The target is an enoyl-ACP reductase-like protein from Pseudomonas.

Target sequence: MGRARQPCISCHGFWHELVSQHINVNVIAPGRFPSKMTQHIGNDEQAFAEDTALIPMKRWGREEEMAALAISLASTAGAYMIGNIIPLDGGFSL

Starting binder: PPPYAPDGLAIRVRNARNGTRIEVWFRRDKADRGRRIARLILRELRRRASSSYRVTVREERLPGGWFVITAEAVLLPQ

The two are predicted to dock like this:
Amino acid sequence: MGRARQPCISCHGFWHELVSQHINVNVIAPGRFPSKMTQHIGNDEQAFAEDTALIPMKRWGREEEMAALAISLASTAGAYMIGNIIPLDGGFSL
Amino acid sequence: PPPYAPDGLAIRVRNARNGTRIEVWFRRDKADRGRRIARLILRELRRRASSSYRVTVREERLPGGWFVITAEAVLLPQ
């Protein structure tokens, strides 16, 4: 006998047409980025190079990159993702 | 409880059948950045949400030196 079908989540709405009955929780863990405490580092070429030396992409992340990933996770792209901690760190954790 | 946030900023995204919640968690020294990220998220939620959704935002100060801005898009009764 076949399994019961997955519950239909076809409610009208942009982001939830394909969401299962589960609550999908994911976390973005951004890497190092400028703050008031690190502002002077960004203005010093040597300090910036030292601070980003361990980041393969050799730069801090940007606010737009973090926001865009969050929106993607809230959209259809995130419908089959659950329980993830996703580094957004320019390769630092590699 | 705050999410894994070793540099004092993280974003948690919770999708459910009736809506989505996006939380920007930050410590005080990341507040300007956290608030700017939350503003970008809120603008995009409002742009994408149909009139069937209510989009809200709130900021809370939490124990342990944390702040969270919560942006939600919740399906209205049809």

Every structure and binding effect described here is predicted by computation, not measured.

## Candidate 1

With p.Arg48Val and p.Tyr53Thr, the binder underperforms the starting design, our first template, in silico. Arg48 reaches from the binder's helix to the target's Phe14 and Ile71; valine loses both, and the pose shifts. Neither residue at position 53 holds a target contact, so the lost reach is the likelier cause.

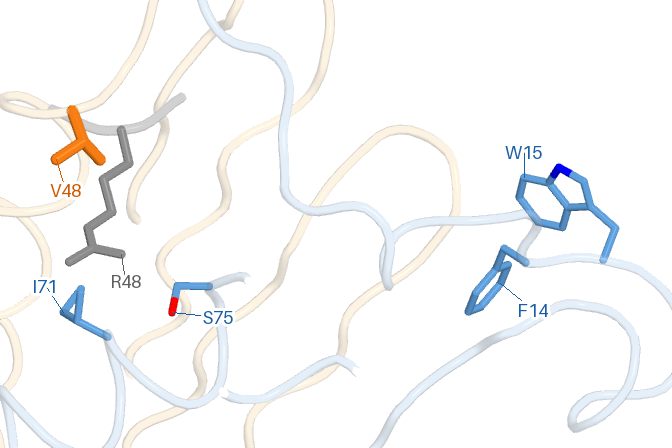
p.Arg48Val near the target's Phe14 and Ile71, with the old side chain gray, the new one orange and target residues blue. Throughout, dashed lines are the polar contacts of just the one model drawn; only those that persist from model to model count as bonds in the text.

## Candidate 2

The pair p.Leu40Arg and p.Glu44Lys performs on a par with the template in silico and is not kept. On the binder's helix, Arg40 preserves leucine's contacts with target Glu63, Glu64 and Ala67, while Lys44 retains Ile71 and adds Ala67. Their long aliphatic stems probably suffice for packing, but neither forms a salt bridge.

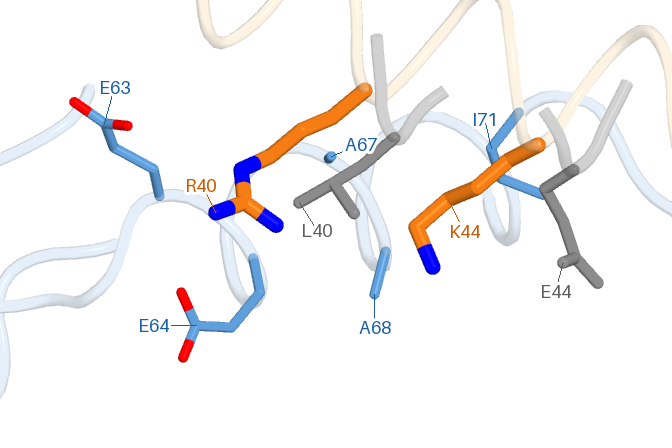
p.Leu40Arg and p.Glu44Lys beside target Glu63, Glu64, Ala67 and Ile71.

## Candidate 3

Combining p.Arg12Tyr with p.Leu45Val underperforms in silico. On the binder's first strand, Tyr12 keeps target Val27 but loses Val25. On the helix, Leu45 lies against target Trp15 and Ile71, whereas the shorter valine only grazes Ile71. Thinner hydrophobic packing may explain the decline.

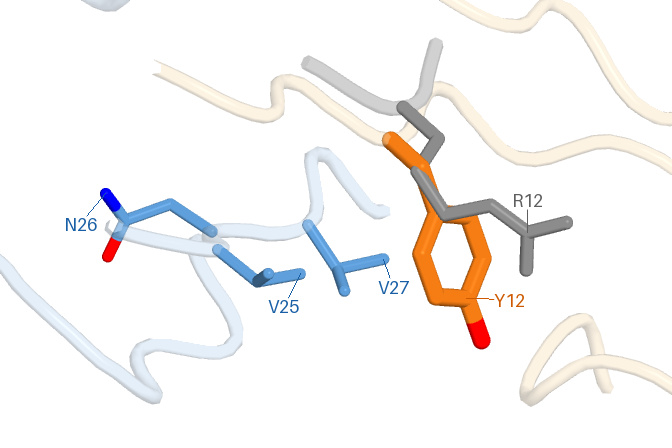
p.Arg12Tyr over target Val25, Asn26 and Val27.

## Candidate 4

A candidate carrying p.Arg36Tyr and p.Ala73Gly underperforms the template in silico. Tyr36, on the helix, still touches target Glu63 but cannot reproduce arginine's salt bridge. Glycine removes the methyl group resting on target Trp15 and may also loosen the binder's fourth strand. Either loss could be responsible.

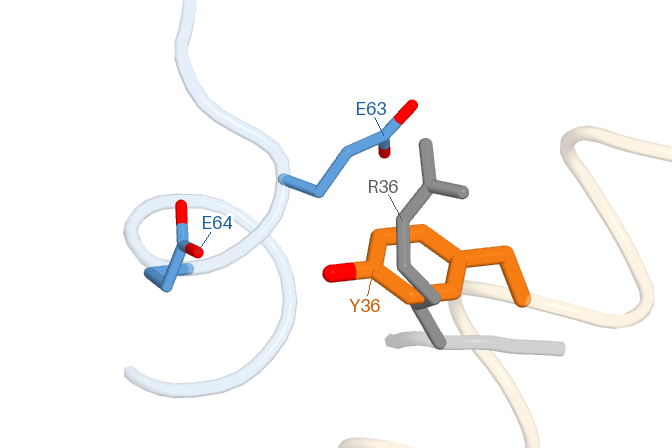
p.Arg36Tyr beside target Glu63 and Glu64.

## Candidate 5

Together, p.Leu9Ala and p.Thr20Val outperform the template in silico, and this candidate replaces it. On the second strand, valine swaps threonine's hydroxyl for a methyl, keeping target Trp15 and adding Ala74, a plausible gain in a nonpolar spot. Position 9 only brushes target Pro30 before and after, though its contribution cannot be separated.

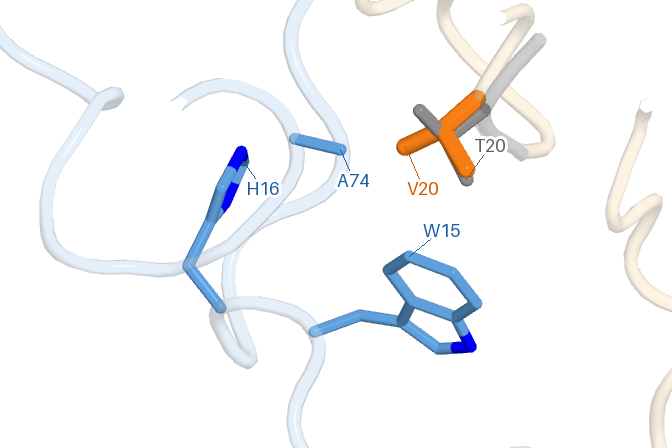
p.Thr20Val with target Trp15, His16 and Ala74.

## Candidate 6

Adding p.Ala16His and p.Val20Phe makes the new template underperform in silico. Phe20 keeps target Ala74 but loses Trp15, suggesting that the site suits a compact side chain better than a ring. His16, on the first strand, makes only glancing contact with target His22 and Ile23.

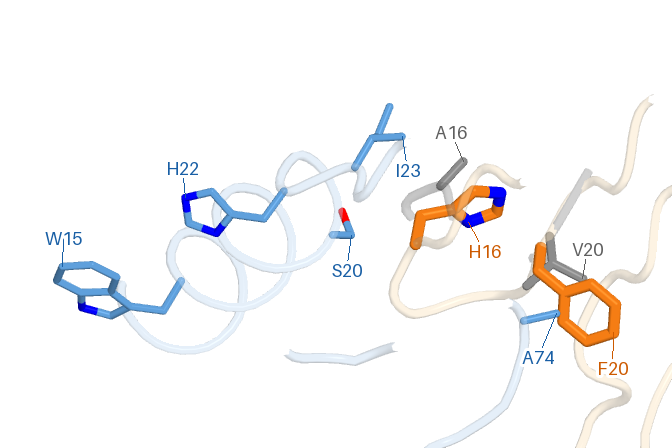
p.Val20Phe and p.Ala16His among target Trp15, His22, Ile23 and Ala74.

## Candidate 7

With p.Ile11Asn and p.Ala73Ile, the candidate underperforms severely in silico, and no reliable complex is predicted. In the template, binder Ile11 pairs its backbone with target Ile28 and presses its side chain against Ile28, Met66 and Ala70. A polar amide probably suits that greasy patch poorly, although isoleucine at binder position 73 might also crowd target Trp15.

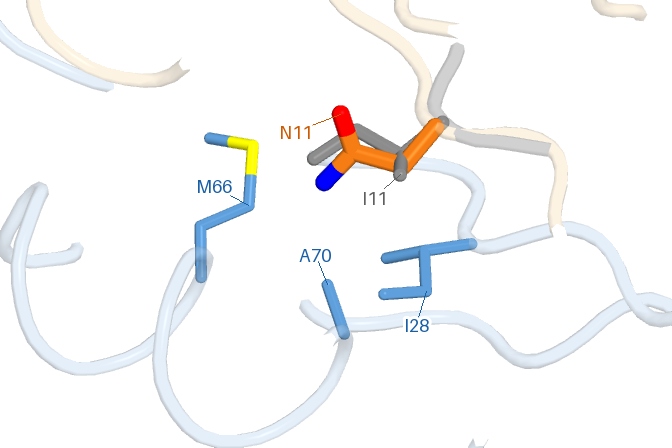
p.Ile11Asn, overlaid on the template's pose, near target Ile28, Met66 and Ala70.

## Candidate 8

The combination of p.Val13Ser and p.Arg48Glu underperforms by a wide margin in silico. Binder Val13 pairs its backbone with target Asn26 and fits against Ala70, Leu73 and Ala74. Serine loses all of this and merely skims Asn24, while Glu48 gives up target Phe14 and Ile71. The small polar serine probably cannot anchor the strand.

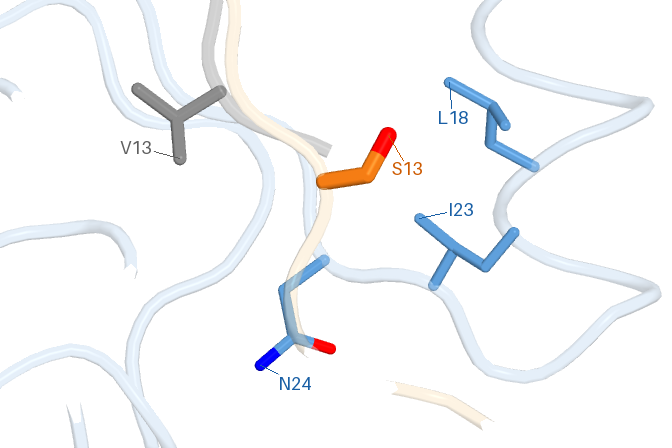
p.Val13Ser, with the old binder overlaid on the new pose, near target Leu18, Ile23 and Asn24.

## Candidate 9

Introducing p.Ala10Ile and p.Ile11Lys makes the binder underperform drastically in silico, leaving no trustworthy pose. Binder Ala10 has only marginal contacts, whereas Lys11 would bring a charge into the patch formed by target Ile28, Met66 and Ala70. Alongside the asparagine result, this suggests that position 11 needs a hydrophobe, though neither mutation is tested alone.

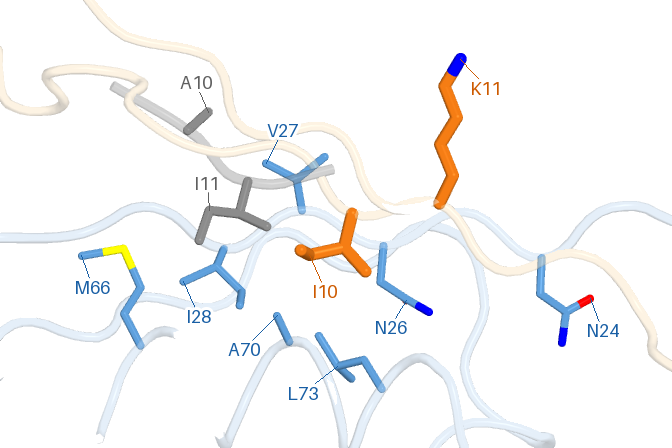
p.Ile11Lys and p.Ala10Ile, overlaid on the template's pose, near target Val27, Ile28, Met66 and Ala70.

## Candidate 10

The candidate with p.Tyr4His and p.Arg17Pro outperforms the template in silico and takes its place. Both positions lie in binder loops. Tyr4 has no stable contact in the outgoing template, but histidine settles against target Ile85. Pro17 trades target Val19 for Gln21 and may stiffen the turn after the first strand. Either could supply the gain.

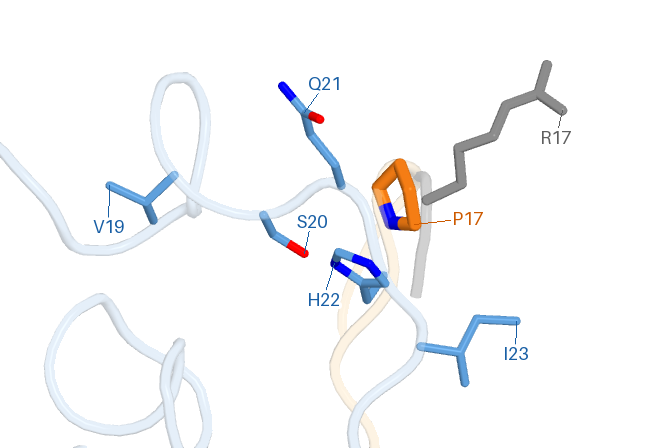
p.Arg17Pro beside target Val19, Ser20 and Gln21.

## Candidate 11

Pairing p.Val13Leu with p.Ile41Ala underperforms heavily in silico. Leu13 preserves the backbone bond to target Asn26, but its packing moves off Ala74 and onto Ile28. On the helix, Ile41 covers target Ala67 and Ala70, while alanine scarcely reaches the surface. The shallow site around Ala70 probably depends on a close fit that both mutations disturb.

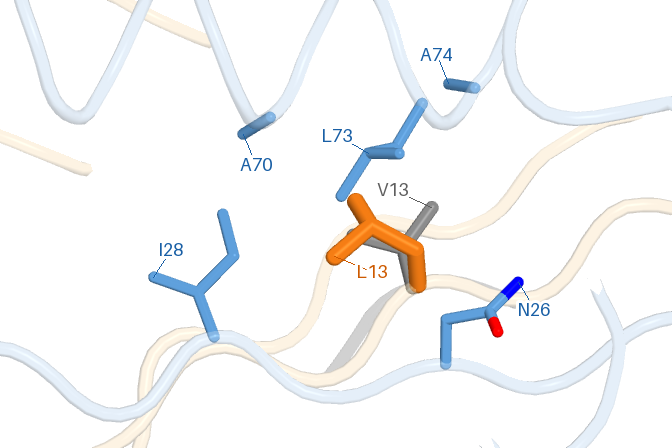
p.Val13Leu among target Asn26, Ile28, Ala70, Leu73 and Ala74.

## Candidate 12

In silico, p.Leu40Tyr with p.Ile41Thr greatly underperforms the template. Tyr40 keeps target Glu63 but loses Glu64 and Ala67, and the smaller, more polar Thr41 makes no lasting contact. Neither now covers target Ala67, which likely weakens the packing between binder and target helices.

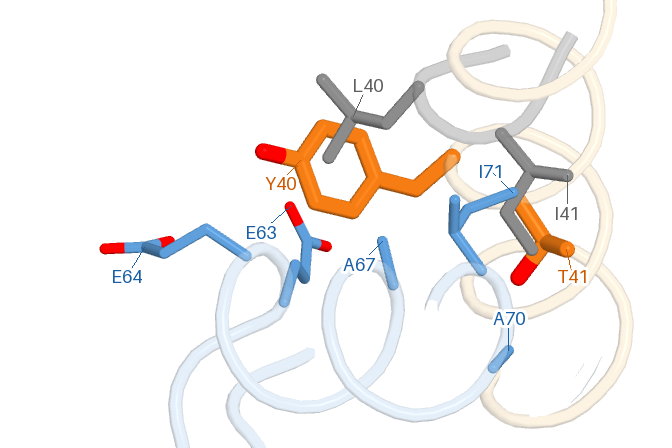
p.Leu40Tyr and p.Ile41Thr facing target Glu63, Glu64, Ala67 and Ala70.

## Candidate 13

Carrying p.Arg14Ile and p.Arg33Leu, this candidate outperforms the template in silico and succeeds it. Ile14 keeps target Val25 while losing Ile23, and its branched side chain suits a strand. On the helix, Leu33 retains arginine's packing against target Phe33 and Glu63, and binder Arg36 gains a hydrogen bond to the backbone of target Pro34. Both sites may prefer a hydrophobe to a flexible, charged chain.

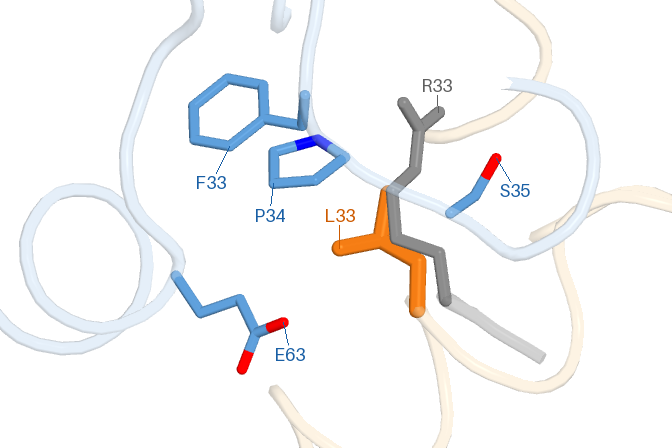
p.Arg33Leu with target Phe33, Pro34, Ser35 and Glu63.

## Candidate 14

Trimming the helix with p.Ile37Val and p.Ile41Val leaves performance in silico essentially unchanged, so the template stays. Val37 keeps target Glu63 and Met66, and Val41 holds Ala67 while losing Ala70. Unlike alanine or threonine, valine apparently offers enough nonpolar bulk at position 41.

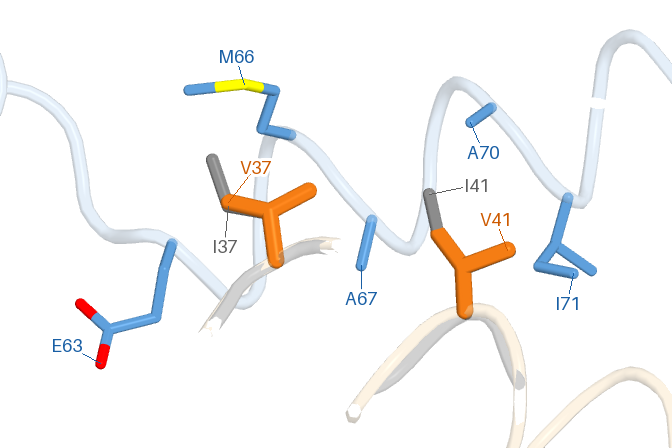
p.Ile37Val and p.Ile41Val, with the old binder overlaid on the new pose, near target Glu63, Met66, Ala67 and Ala70.

## Candidate 15

With p.Ala9Glu and p.Arg12Phe, the candidate roughly matches the template in silico and is set aside. Glu9 only skirts target Ile28, Ala29 and Pro30. Phe12, like tyrosine earlier, keeps target Val27 and loses Val25, so that loss need not be costly. The pose shifts, and new packing of binder Phe26 on target Met66 may compensate.

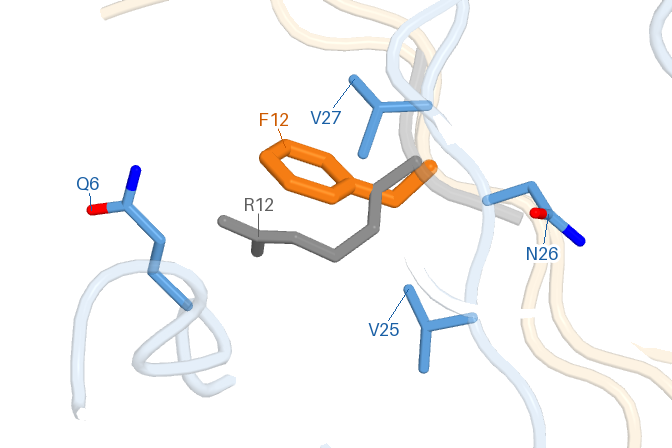
p.Arg12Phe over target Val25, Asn26 and Val27.

## Candidate 16

The mutations p.Asp7Lys and p.Ala9Glu make no clear difference in silico and are not retained. In the binder's opening loop, Lys7 forfeits aspartate's salt bridge to target Arg32, while Glu9 again stays peripheral. The pose shifts, bringing binder Phe26 against target Pro30 and Met66. That salt bridge appears dispensable, at least here.

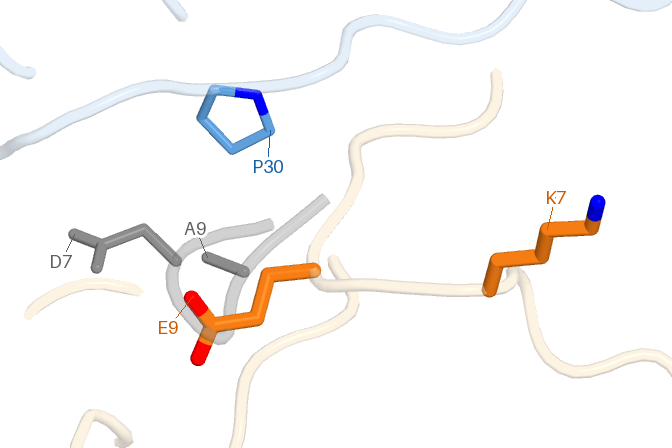
p.Asp7Lys and p.Ala9Glu, with the old binder overlaid on the new pose, near target Pro30.

## Candidate 17

A binder with p.Asp32Leu and p.Glu72Tyr underperforms the template in silico. Early in the helix, Asp32 rests on target Ser35 and Lys36 and hydrogen-bonds to the Lys36 backbone. Leucine cannot make that bond and hardly reaches Lys36. Binder position 72 has no persistent contact either way, so the lost polar interaction is the likelier cause.

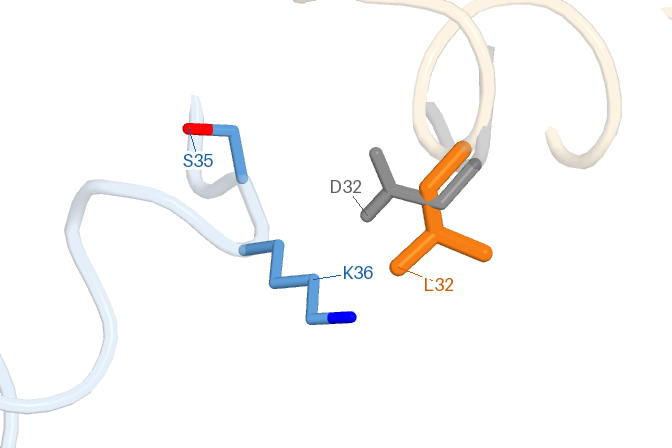
p.Asp32Leu beside target Ser35 and Lys36.

## What the predictions favor

The best design is candidate 13, which carries p.Tyr4His, p.Leu9Ala, p.Arg14Ile, p.Arg17Pro, p.Thr20Val and p.Arg33Leu. It far outperforms the starting binder in silico, with a confidently predicted interface.

Final binder: PPPHAPDGAAIRVINAPNGVRIEVWFRRDKADLGRRIARLILRELRRRASSSYRVTVREERLPGGWFVITAEAVLLPQ

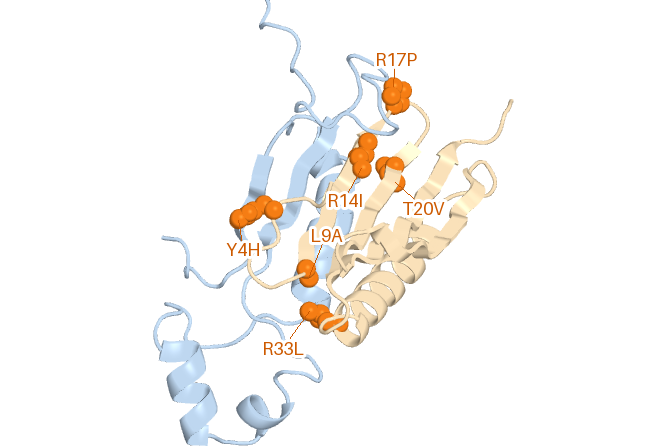
The final complex, with the target pale blue, the binder pale orange and side chains that differ from the start as orange spheres.

Because the mutations come in pairs, each preference is an inference. The predictions favor a binder strand whose Ile11, Val13 and Asn15 pair through their backbones with target Ile28, Asn26 and Asn24. Positions 11 and 13 appear to need well-fitted hydrophobes, with isoleucine against target Ile28, Met66 and Ala70, and valine against Ala70, Leu73 and Ala74. Compact, nonpolar Ile14 and Val20 extend this surface.

Along the binder's helix, the models favor leucine at 33, isoleucine or valine at 37 and 41, and enough reach at 40, 45 and 48 to cover target Ala67 and Ile71. The polar contacts worth keeping are binder Arg36 with target Glu63, and binder Asp32 with the backbone of target Lys36. Binder positions 7, 9 and 44 seem more tolerant.

The predictions argue against polar or charged residues at binder positions 11 and 13, alanine or threonine at 41, aromatic rings at 20 and 40, and shorter side chains at 45 and 48.